A site that mixes hydrophobic side chains with polar loops poses a chemical problem: a binder has to cover the greasy surface without stranding polar groups away from both water and a hydrogen-bonding partner. Here the site lies on the ribosomal silencing factor RsfS from Legionellales, and the binder is a nanobody. All structures and outcomes are computed, with binding judged from predicted interface scores rather than measured.

The target sequence: MSEQPLLLKKLVKALDDNQAIDIVTINVTQQTSVTDYMVICSGRSSRHVKAIAELVIEKMKAEGLKALSQNGLETGEWVLVDFGDFVLHVMLADIRSFYNLEGLWQNPSNN

The starting nanobody: EVQLVESGGGVVQPGGSLRLSCVASRISLSNGVVAWYRQTPGNQRDWLATIILSFFTLYADSVKGRFTVSRDNAKNTVYLQMNSLRPEDTALYYCRDNAYDYWGQGTLVTVSS

Here is the predicted structure of the unmutated complex.
């Protein structure tokens, strides 16, 4: 069964409603039990990244999913929001490309 | 030139503990993604643990509860504290900076009686 949880669908919808760019969801349950999904998206500017994160935190709280912690709201370059079962990353596009979170579990080169 | 240097490996009895260090030159480890891997001969490197933004940590289930990642920003160092070591933890241990895609040379851990 590969159906996404309802709250994950609501998180993605909230991101899309706030004009988040290139939303990616990664199921990490095969690698770790710390969280179930890593959700990664981009904002057009630091101001937009911050706005996405703040508005999505508020929306998900209204849906019954309170953020456990967050990091990076002050700068708006990379905001990490820990919802427990999901971890949300809202990043400037160049920051996202540079840190390459999507490659974390790819088979590493021996060189 | 960017370099990552792992250290702290050695020989330890089952149930013992070791703390590995990953020290970087010419890049900062504190504001990115640092991961620990291990490798046995003839196998691919297995992911063990990751620290993101010096605050959020992930662990493979095989090491969760036994291994802890931490950091010391003043020393530009990420640590892997390994407790309750088992013979199957015998491997060459590597750190990786995901942003720069650099690997250390590895530090050998041998768990045997």
């Amino acid at each position: 069964m590969s159906e996404q949880p309802l709250l994950l669908k609501k998180l993605v919808k909230a991101l899309d409603d706030n004009q988040a760019i290139d939303i990616v969801t990664i199921n990490v349950t095969q690698q770790t039990s710390v969280t179930d999904y890593m959700v990664i998206c981009s904002g057009r500017s630091s101001r937009h990244v911050k706005a996405i994160a703040e508005l999505v935190i508020e929306k998900m709280k209204a849906e019954g999913l309170k953020a456990l912690s967050q990091n990076g709201l002050e700068t708006g370059e990379w905001v990490l929001v820990d919802f427990g079962d999901f971890v949300l990353h809202v990043m400037l596009a160049d920051i996202r490309s540079f840190y390459n979170l999507e490659g974390l579990w790819q088979n590493p080169s021996n060189n | 030139e960017v370099q990552l240097v792992e250290s702290g490996g050695g020989v330890v009895q089952p149930g013992g503990s070791l703390r590995l260090s990953c020290v970087a030159s010419r890049i900062s480890l504190s504001n990115g993604v640092v991961a620990w891997y291990r490798q046995t001969p003839g196998n691919q490197r297995d992911w063990l643990a990751t620290i993101i933004l010096s605050f959020f940590t992930l662990y493979a289930d095989s090491v969760k509860g036994r291994f802890t990642v931490s950091r010391d920003n003043a020393k530009n160092t990420v640590y892997l504290q390994m407790n309750s070591l088992r013979p199957e933890d015998t491997a060459l241990y590597y750190c990786r900076d995901n942003a720069y895609d650099y690997w250390g040379q590895g530090t050998l851990v041998t768990v045997s009686s």

Numbering is sequential along each chain, not by an antibody scheme, and mutations are always in the binder. Initially, CDR2 lies against the target's strands around W78 and L80, while CDR1 and CDR3 meet the target's helical F98 and Y99. Each candidate is made from, and compared with, the parent sequence, meaning the best design so far.

The first candidate changes T to H at position 50, L to E at position 58 and Y to R at position 59. The old residues touch target L104, touch V34 and W105, and hydrogen-bond through the backbone to T32, respectively. It ranks far worse, and no reliable complex emerges. Polar groups probably suit these hydrophobic partners poorly, though no mutation can be singled out.

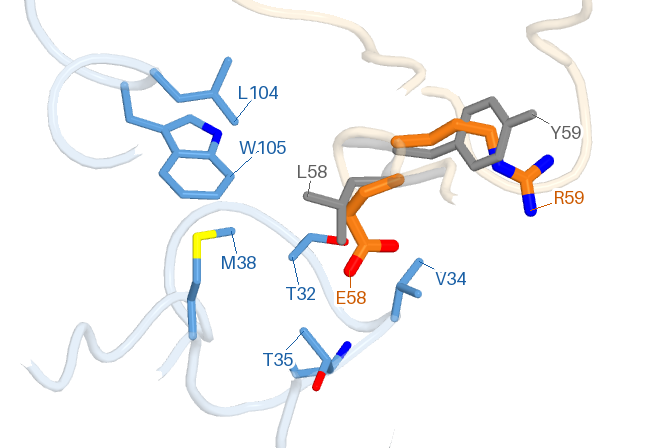
L to E at position 58 and Y to R at position 59, overlaid on the parent's pose near target T32, V34 and W105, with old side chains gray, new ones orange and target residues blue. Here and below, any dashes link polar atoms that lie close in one sampled model; the description keeps to bonds found in a majority of the models.

Next comes I to V at position 52, where isoleucine rests against target W78, L80 and H89. This is predicted to diminish binding sharply, leaving the pose uncertain. Valine is just one carbon shorter, which suggests that this spot needs isoleucine's full reach.

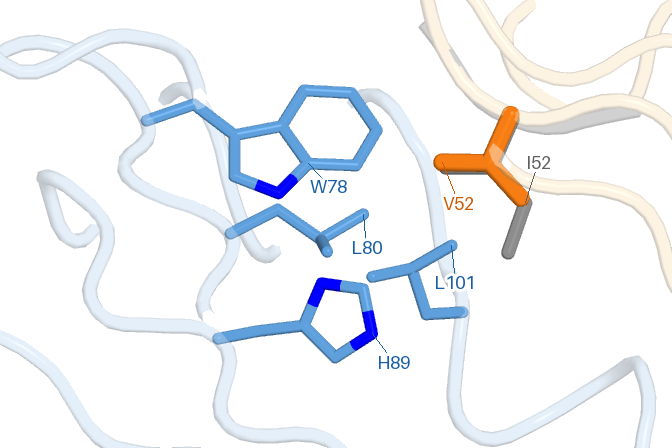
I to V at position 52, beside target W78, L80 and H89.

F to G at position 56 removes a ring that lies across target L80, D82 and V87. The predicted effect is strongly negative, with no dependable pose. Glycine probably leaves that surface uncovered and may also loosen the loop.

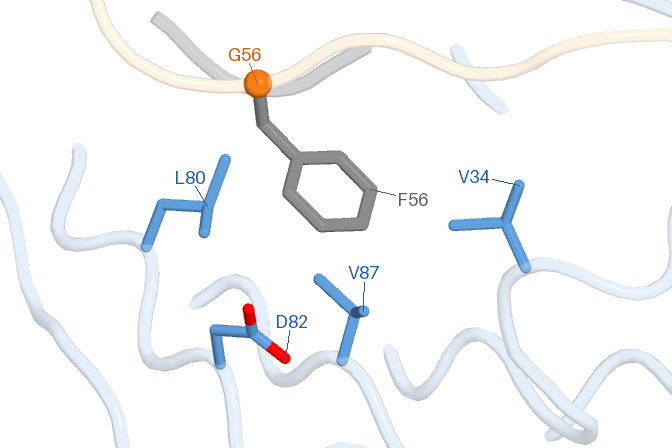
F to G at position 56, overlaid on the parent's pose near target L80, D82 and V87.

In CDR3, A to L at position 99 enlarges a residue that sits against target F98 and Y99. The candidate is far inferior by the score and cannot be placed reliably. The likely problem is space: a methyl fits against these rings where a branched chain may not.

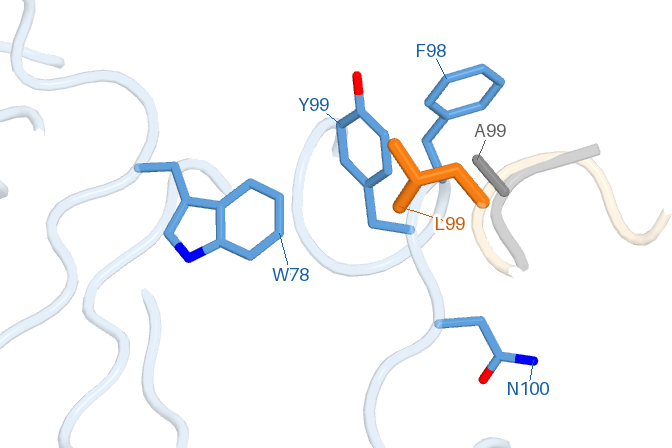
A to L at position 99, overlaid on the parent's pose near target F98 and Y99.

A to L at position 99 is then paired with Y to F at position 100, whose tyrosine also touches target F98. Again the candidate ranks far worse and lacks a credible pose. The leucine alone does as much, so little is learned about the missing hydroxyl.

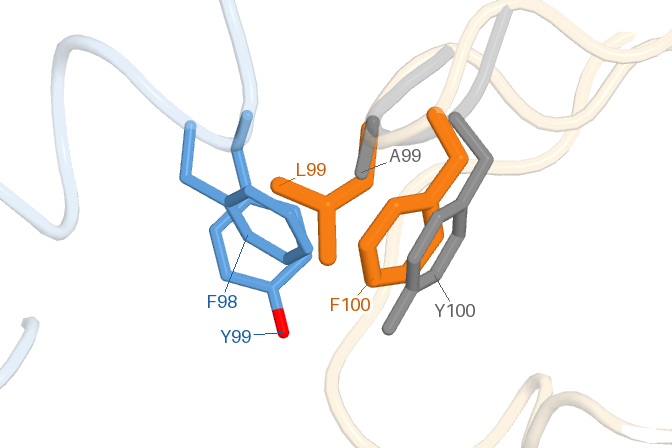
A to L at position 99 and Y to F at position 100, overlaid on the parent's pose beside target F98 and Y99.

F to Y at position 56 comes with Y to W at position 59. The old phenylalanine covers target L80, D82 and V87, and the old tyrosine's backbone bonds to T32. The pair is predicted to boost binding and enters the parent sequence. Binder Y56 keeps the same partners, while W59 retains the hydrogen bond and adds packing against target V34. That extra hydrophobic contact may explain the gain, although neither mutation is tested alone.

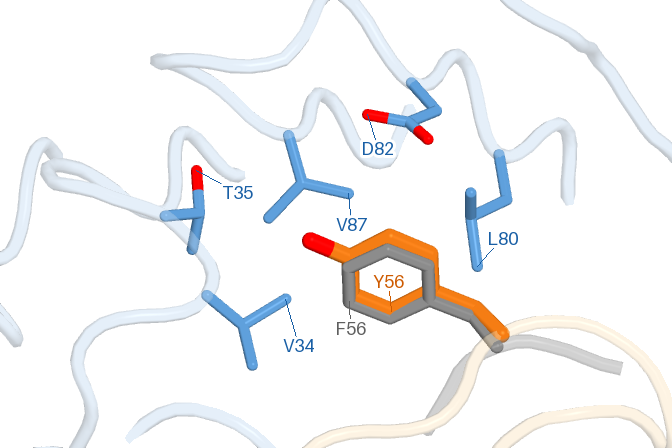
F to Y at position 56, near target L80, D82 and V87.

The next candidate changes I to D at position 52 and F to Q at position 55. Isoleucine meets target W78, L80 and H89, while phenylalanine now spans S69, Q70, N71 and L80. The predicted effect is strongly negative, and the pose is unresolved. Burying a carboxylate where even valine is poorly tolerated is probably costly, and losing the ring may add to that.

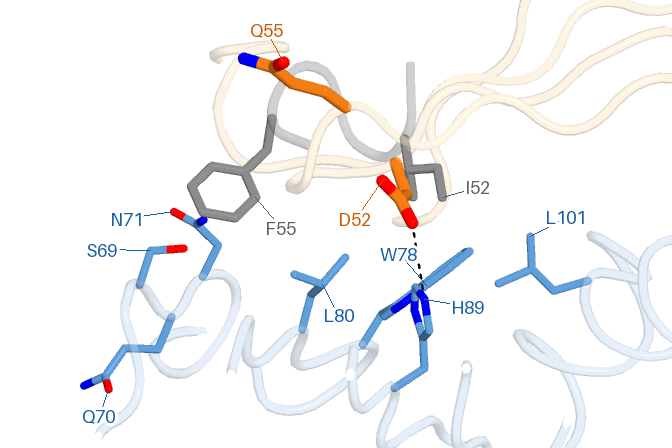
I to D at position 52 and F to Q at position 55, near target N71, W78, L80 and H89.

V to S at position 33 accompanies L to Y at position 58. The valine only grazes target W78, Y99, L101 and L104, and the leucine leans on V34 and W105. This candidate ranks far worse, with no trustworthy complex. Serine may be too polar for its surroundings, or tyrosine too bulky.

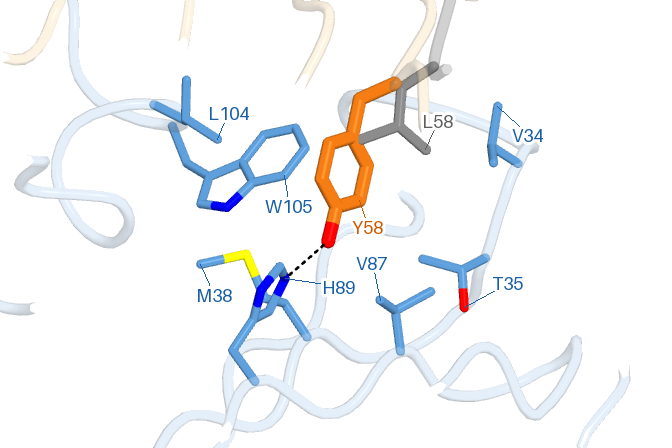
L to Y at position 58, near target V34 and W105.

T to V at position 50 alters a residue lying against target L104. The candidate is superior by the score and becomes the parent sequence. Valine keeps that contact with nearly the same shape, but has a methyl in place of the hydroxyl, which plausibly makes it a better neighbour for leucine.

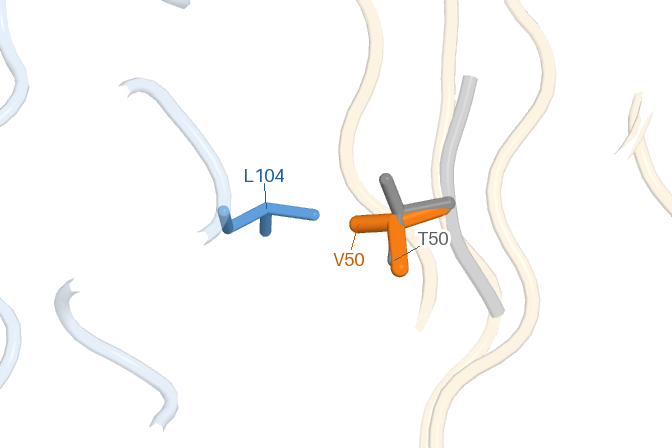
T to V at position 50, beside target L104.

G to Y at position 32 is combined with L to S at position 58. The glycine brushes target Y99, and the leucine contacts V34 and W105. Together they are predicted to diminish binding. Binder Y32 still only brushes its neighbour, and S58 keeps V34 but loses W105. That loss may outweigh a new contact between binder N98 and target L104.

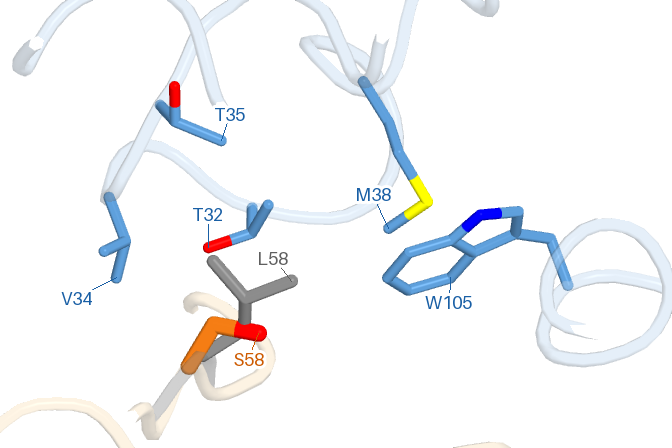
L to S at position 58, near target V34 and W105.

Another candidate takes Y to M at position 56, by target L80, D82 and V87, and Y to Q at position 100, by F98. It ranks worse. The glutamine still touches target F98, but methionine no longer reaches L80. Binder I52 also loses target H89, and binder L53 loses L80. A flexible chain may support CDR2 packing less well than a ring.

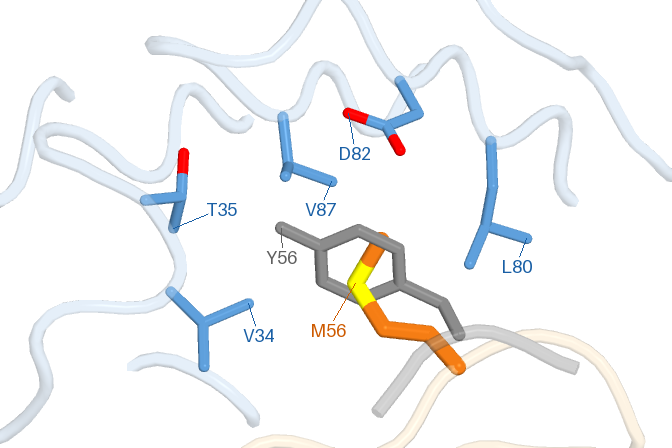
Y to M at position 56, near target L80, D82 and V87.

G to A at position 32, at the fringe of target Y99, comes with Y to W at position 56, over L80, D82 and V87. The result is far inferior by the score. Alanine adds no real contact, and tryptophan gives up target D82. Binder I52 and F55 lose target H89 and L80, respectively. The larger ring may displace its neighbours, though replacing glycine could also strain CDR1.

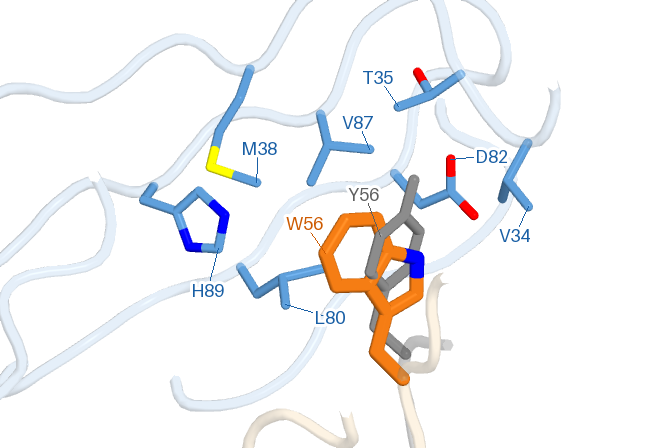
Y to W at position 56, near target L80, D82 and V87.

L to G at position 53, which touches target W78 and L80, is tried with Y to F at position 56, which touches L80, D82 and V87. The candidate ranks about level, and the parent sequence stays. Phenylalanine keeps the same partners, while glycine only skims target W78. Binder I52 trades target H89 for L101, binder N98 gains target L104, and binder N31 loses its bond to target Y99. These shifts may cancel, and the leucine appears dispensable in this setting.

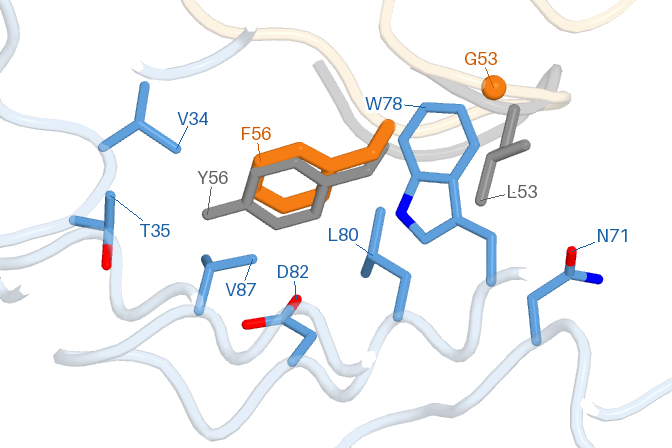
L to G at position 53 and Y to F at position 56, near target W78, L80 and V87.

The following candidate has Y to E at position 56, L to V at position 58 and A to K at position 99. The old residues contact target L80, D82 and V87; V34 and W105; and F98 and Y99, respectively. It is predicted to diminish binding greatly, and no settled pose is found. Glutamate could repel target D82, valine may fall short, and lysine may crowd the helix.

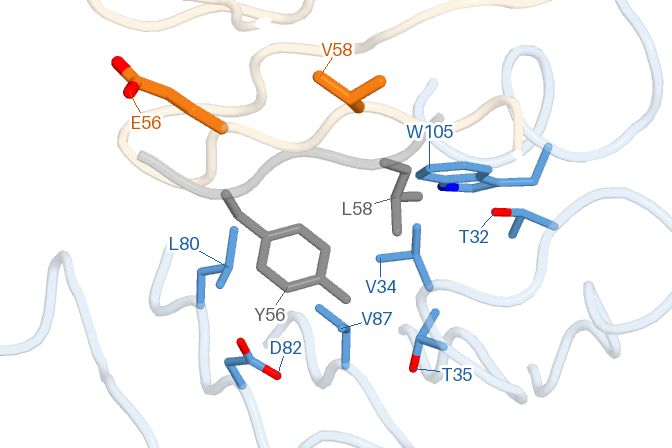
Y to E at position 56 and L to V at position 58, near target V34, D82 and W105.

T to K at position 57 joins N to H at position 98 and Y to R at position 100. Threonine grazes target V34, asparagine hydrogen-bonds to the backbone of Y99 and N100, and tyrosine touches F98. The predicted effect is positive, and all three pass into the parent sequence. Binder K57 remains peripheral, R100 still meets target F98, and H98 keeps the bond to target N100, but not Y99, while packing against L104. Binder Y37 loses a hydrogen bond to the backbone of target L104, and binder I52 loses target H89. Histidine's combination of bonding and packing may help, but the credit is shared.

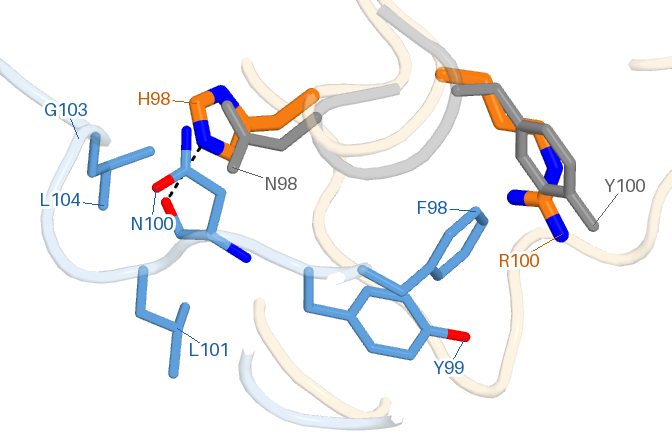
N to H at position 98 and Y to R at position 100, near target F98, N100 and L104.

Next are L to P at position 53, Y to H at position 56 and R to M at position 96. The first two sites share target L80, and the arginine just reaches S109. The candidate ranks far worse, without a convincing pose. Proline may distort CDR2, and histidine may be too polar for target L80 and V87.

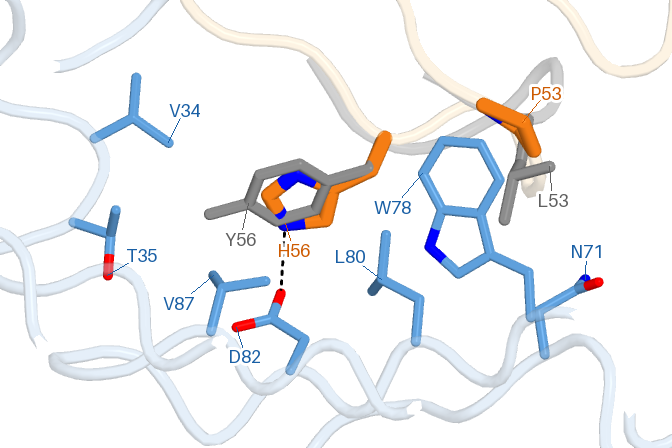
L to P at position 53 and Y to H at position 56, near target W78, L80 and V87.

N to V at position 31 comes with L to F at position 53 and A to Q at position 99. Asparagine makes a backbone hydrogen bond with target Y99, leucine touches W78 and L80, and alanine meets F98 and Y99. The predicted effect is strongly negative. The hydrogen bond disappears, and both binder F53 and I52 lose target L80. Glutamine keeps alanine's partners, but added bulk here or in CDR2 may shift the binder.

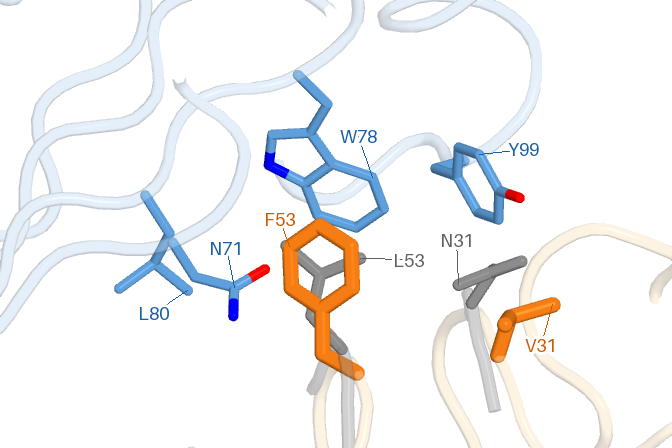
N to V at position 31 and L to F at position 53, near target W78, L80 and Y99.

A further candidate has N to Q at position 31, Y to W at position 56 and R to K at position 96. The old residues bond to target Y99, cover L80, D82 and V87, and graze S109, respectively. It is far inferior by the score. Glutamine preserves the bond, lysine makes no lasting contact, and tryptophan exchanges target D82 for T35, while binder I52 loses target L80. Both candidates with W56 disturb nearby packing, suggesting that the ring is too large.

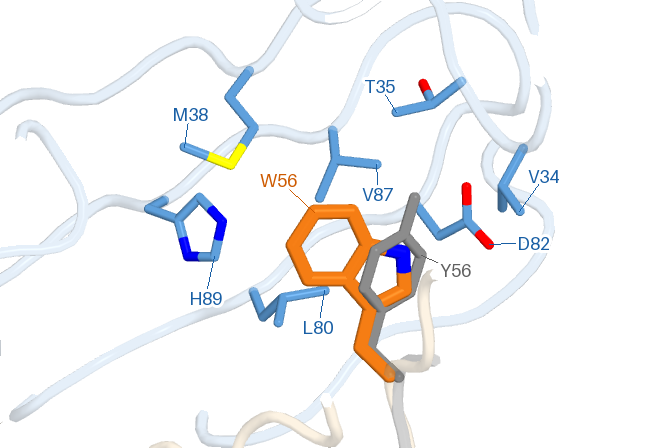
Y to W at position 56, near target T35, L80, D82 and V87.

S to D at position 54 is paired with D to N at position 101, neither of which holds a lasting contact with the target. The candidate ranks better and becomes the parent sequence. The new residues make no stable contact either, so the contacts do not explain the gain.

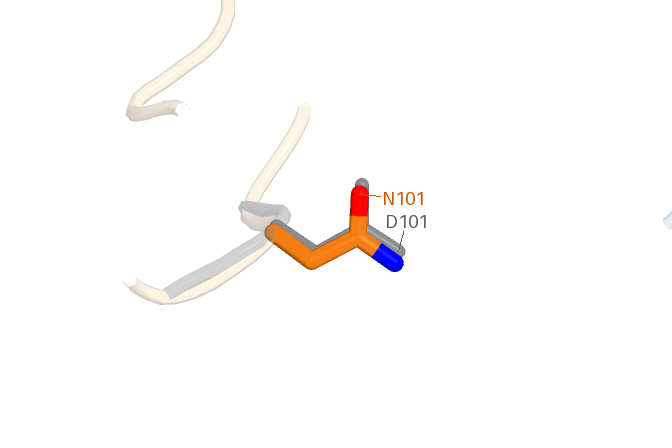
D to N at position 101, with no target residue close enough to be drawn.

That candidate is the best overall. It carries V50, D54, Y56, K57, W59, H98, R100 and N101, ranks far better than the starting nanobody, and has a confidently predicted interface.

The final sequence: EVQLVESGGGVVQPGGSLRLSCVASRISLSNGVVAWYRQTPGNQRDWLAVIILDFYKLWADSVKGRFTVSRDNAKNTVYLQMNSLRPEDTALYYCRDHARNYWGQGTLVTVSS

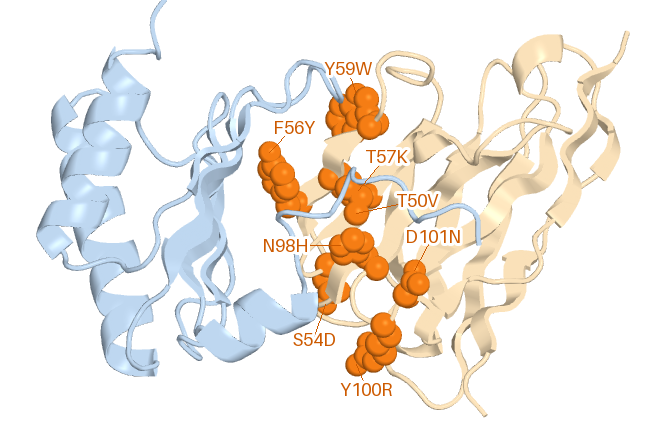
The final complex, with the target pale blue, the binder pale orange and side chains that differ from the start as orange spheres.

The predictions favor a closely fitted hydrophobic CDR2. They call for isoleucine at binder position 52 against target W78 and L80, tyrosine or phenylalanine at 56 over L80 and V87, and valine at 50 beside L104. With less direct evidence, they favor leucine at 58 against target V34 and W105, and tryptophan at 59 beside V34. In CDR3 they favor a small alanine at 99 against target F98 and Y99, accept arginine at 100, and support histidine at 98, which bonds to the backbone of target N100. Binder N31, W59 and D61 supply further modelled hydrogen bonds to target Y99, T32 and S33, respectively. The changes to avoid, by these predictions, are shortening position 52, enlarging 99, removing or enlarging the ring at 56, and putting charge on the hydrophobic contacts of CDR2.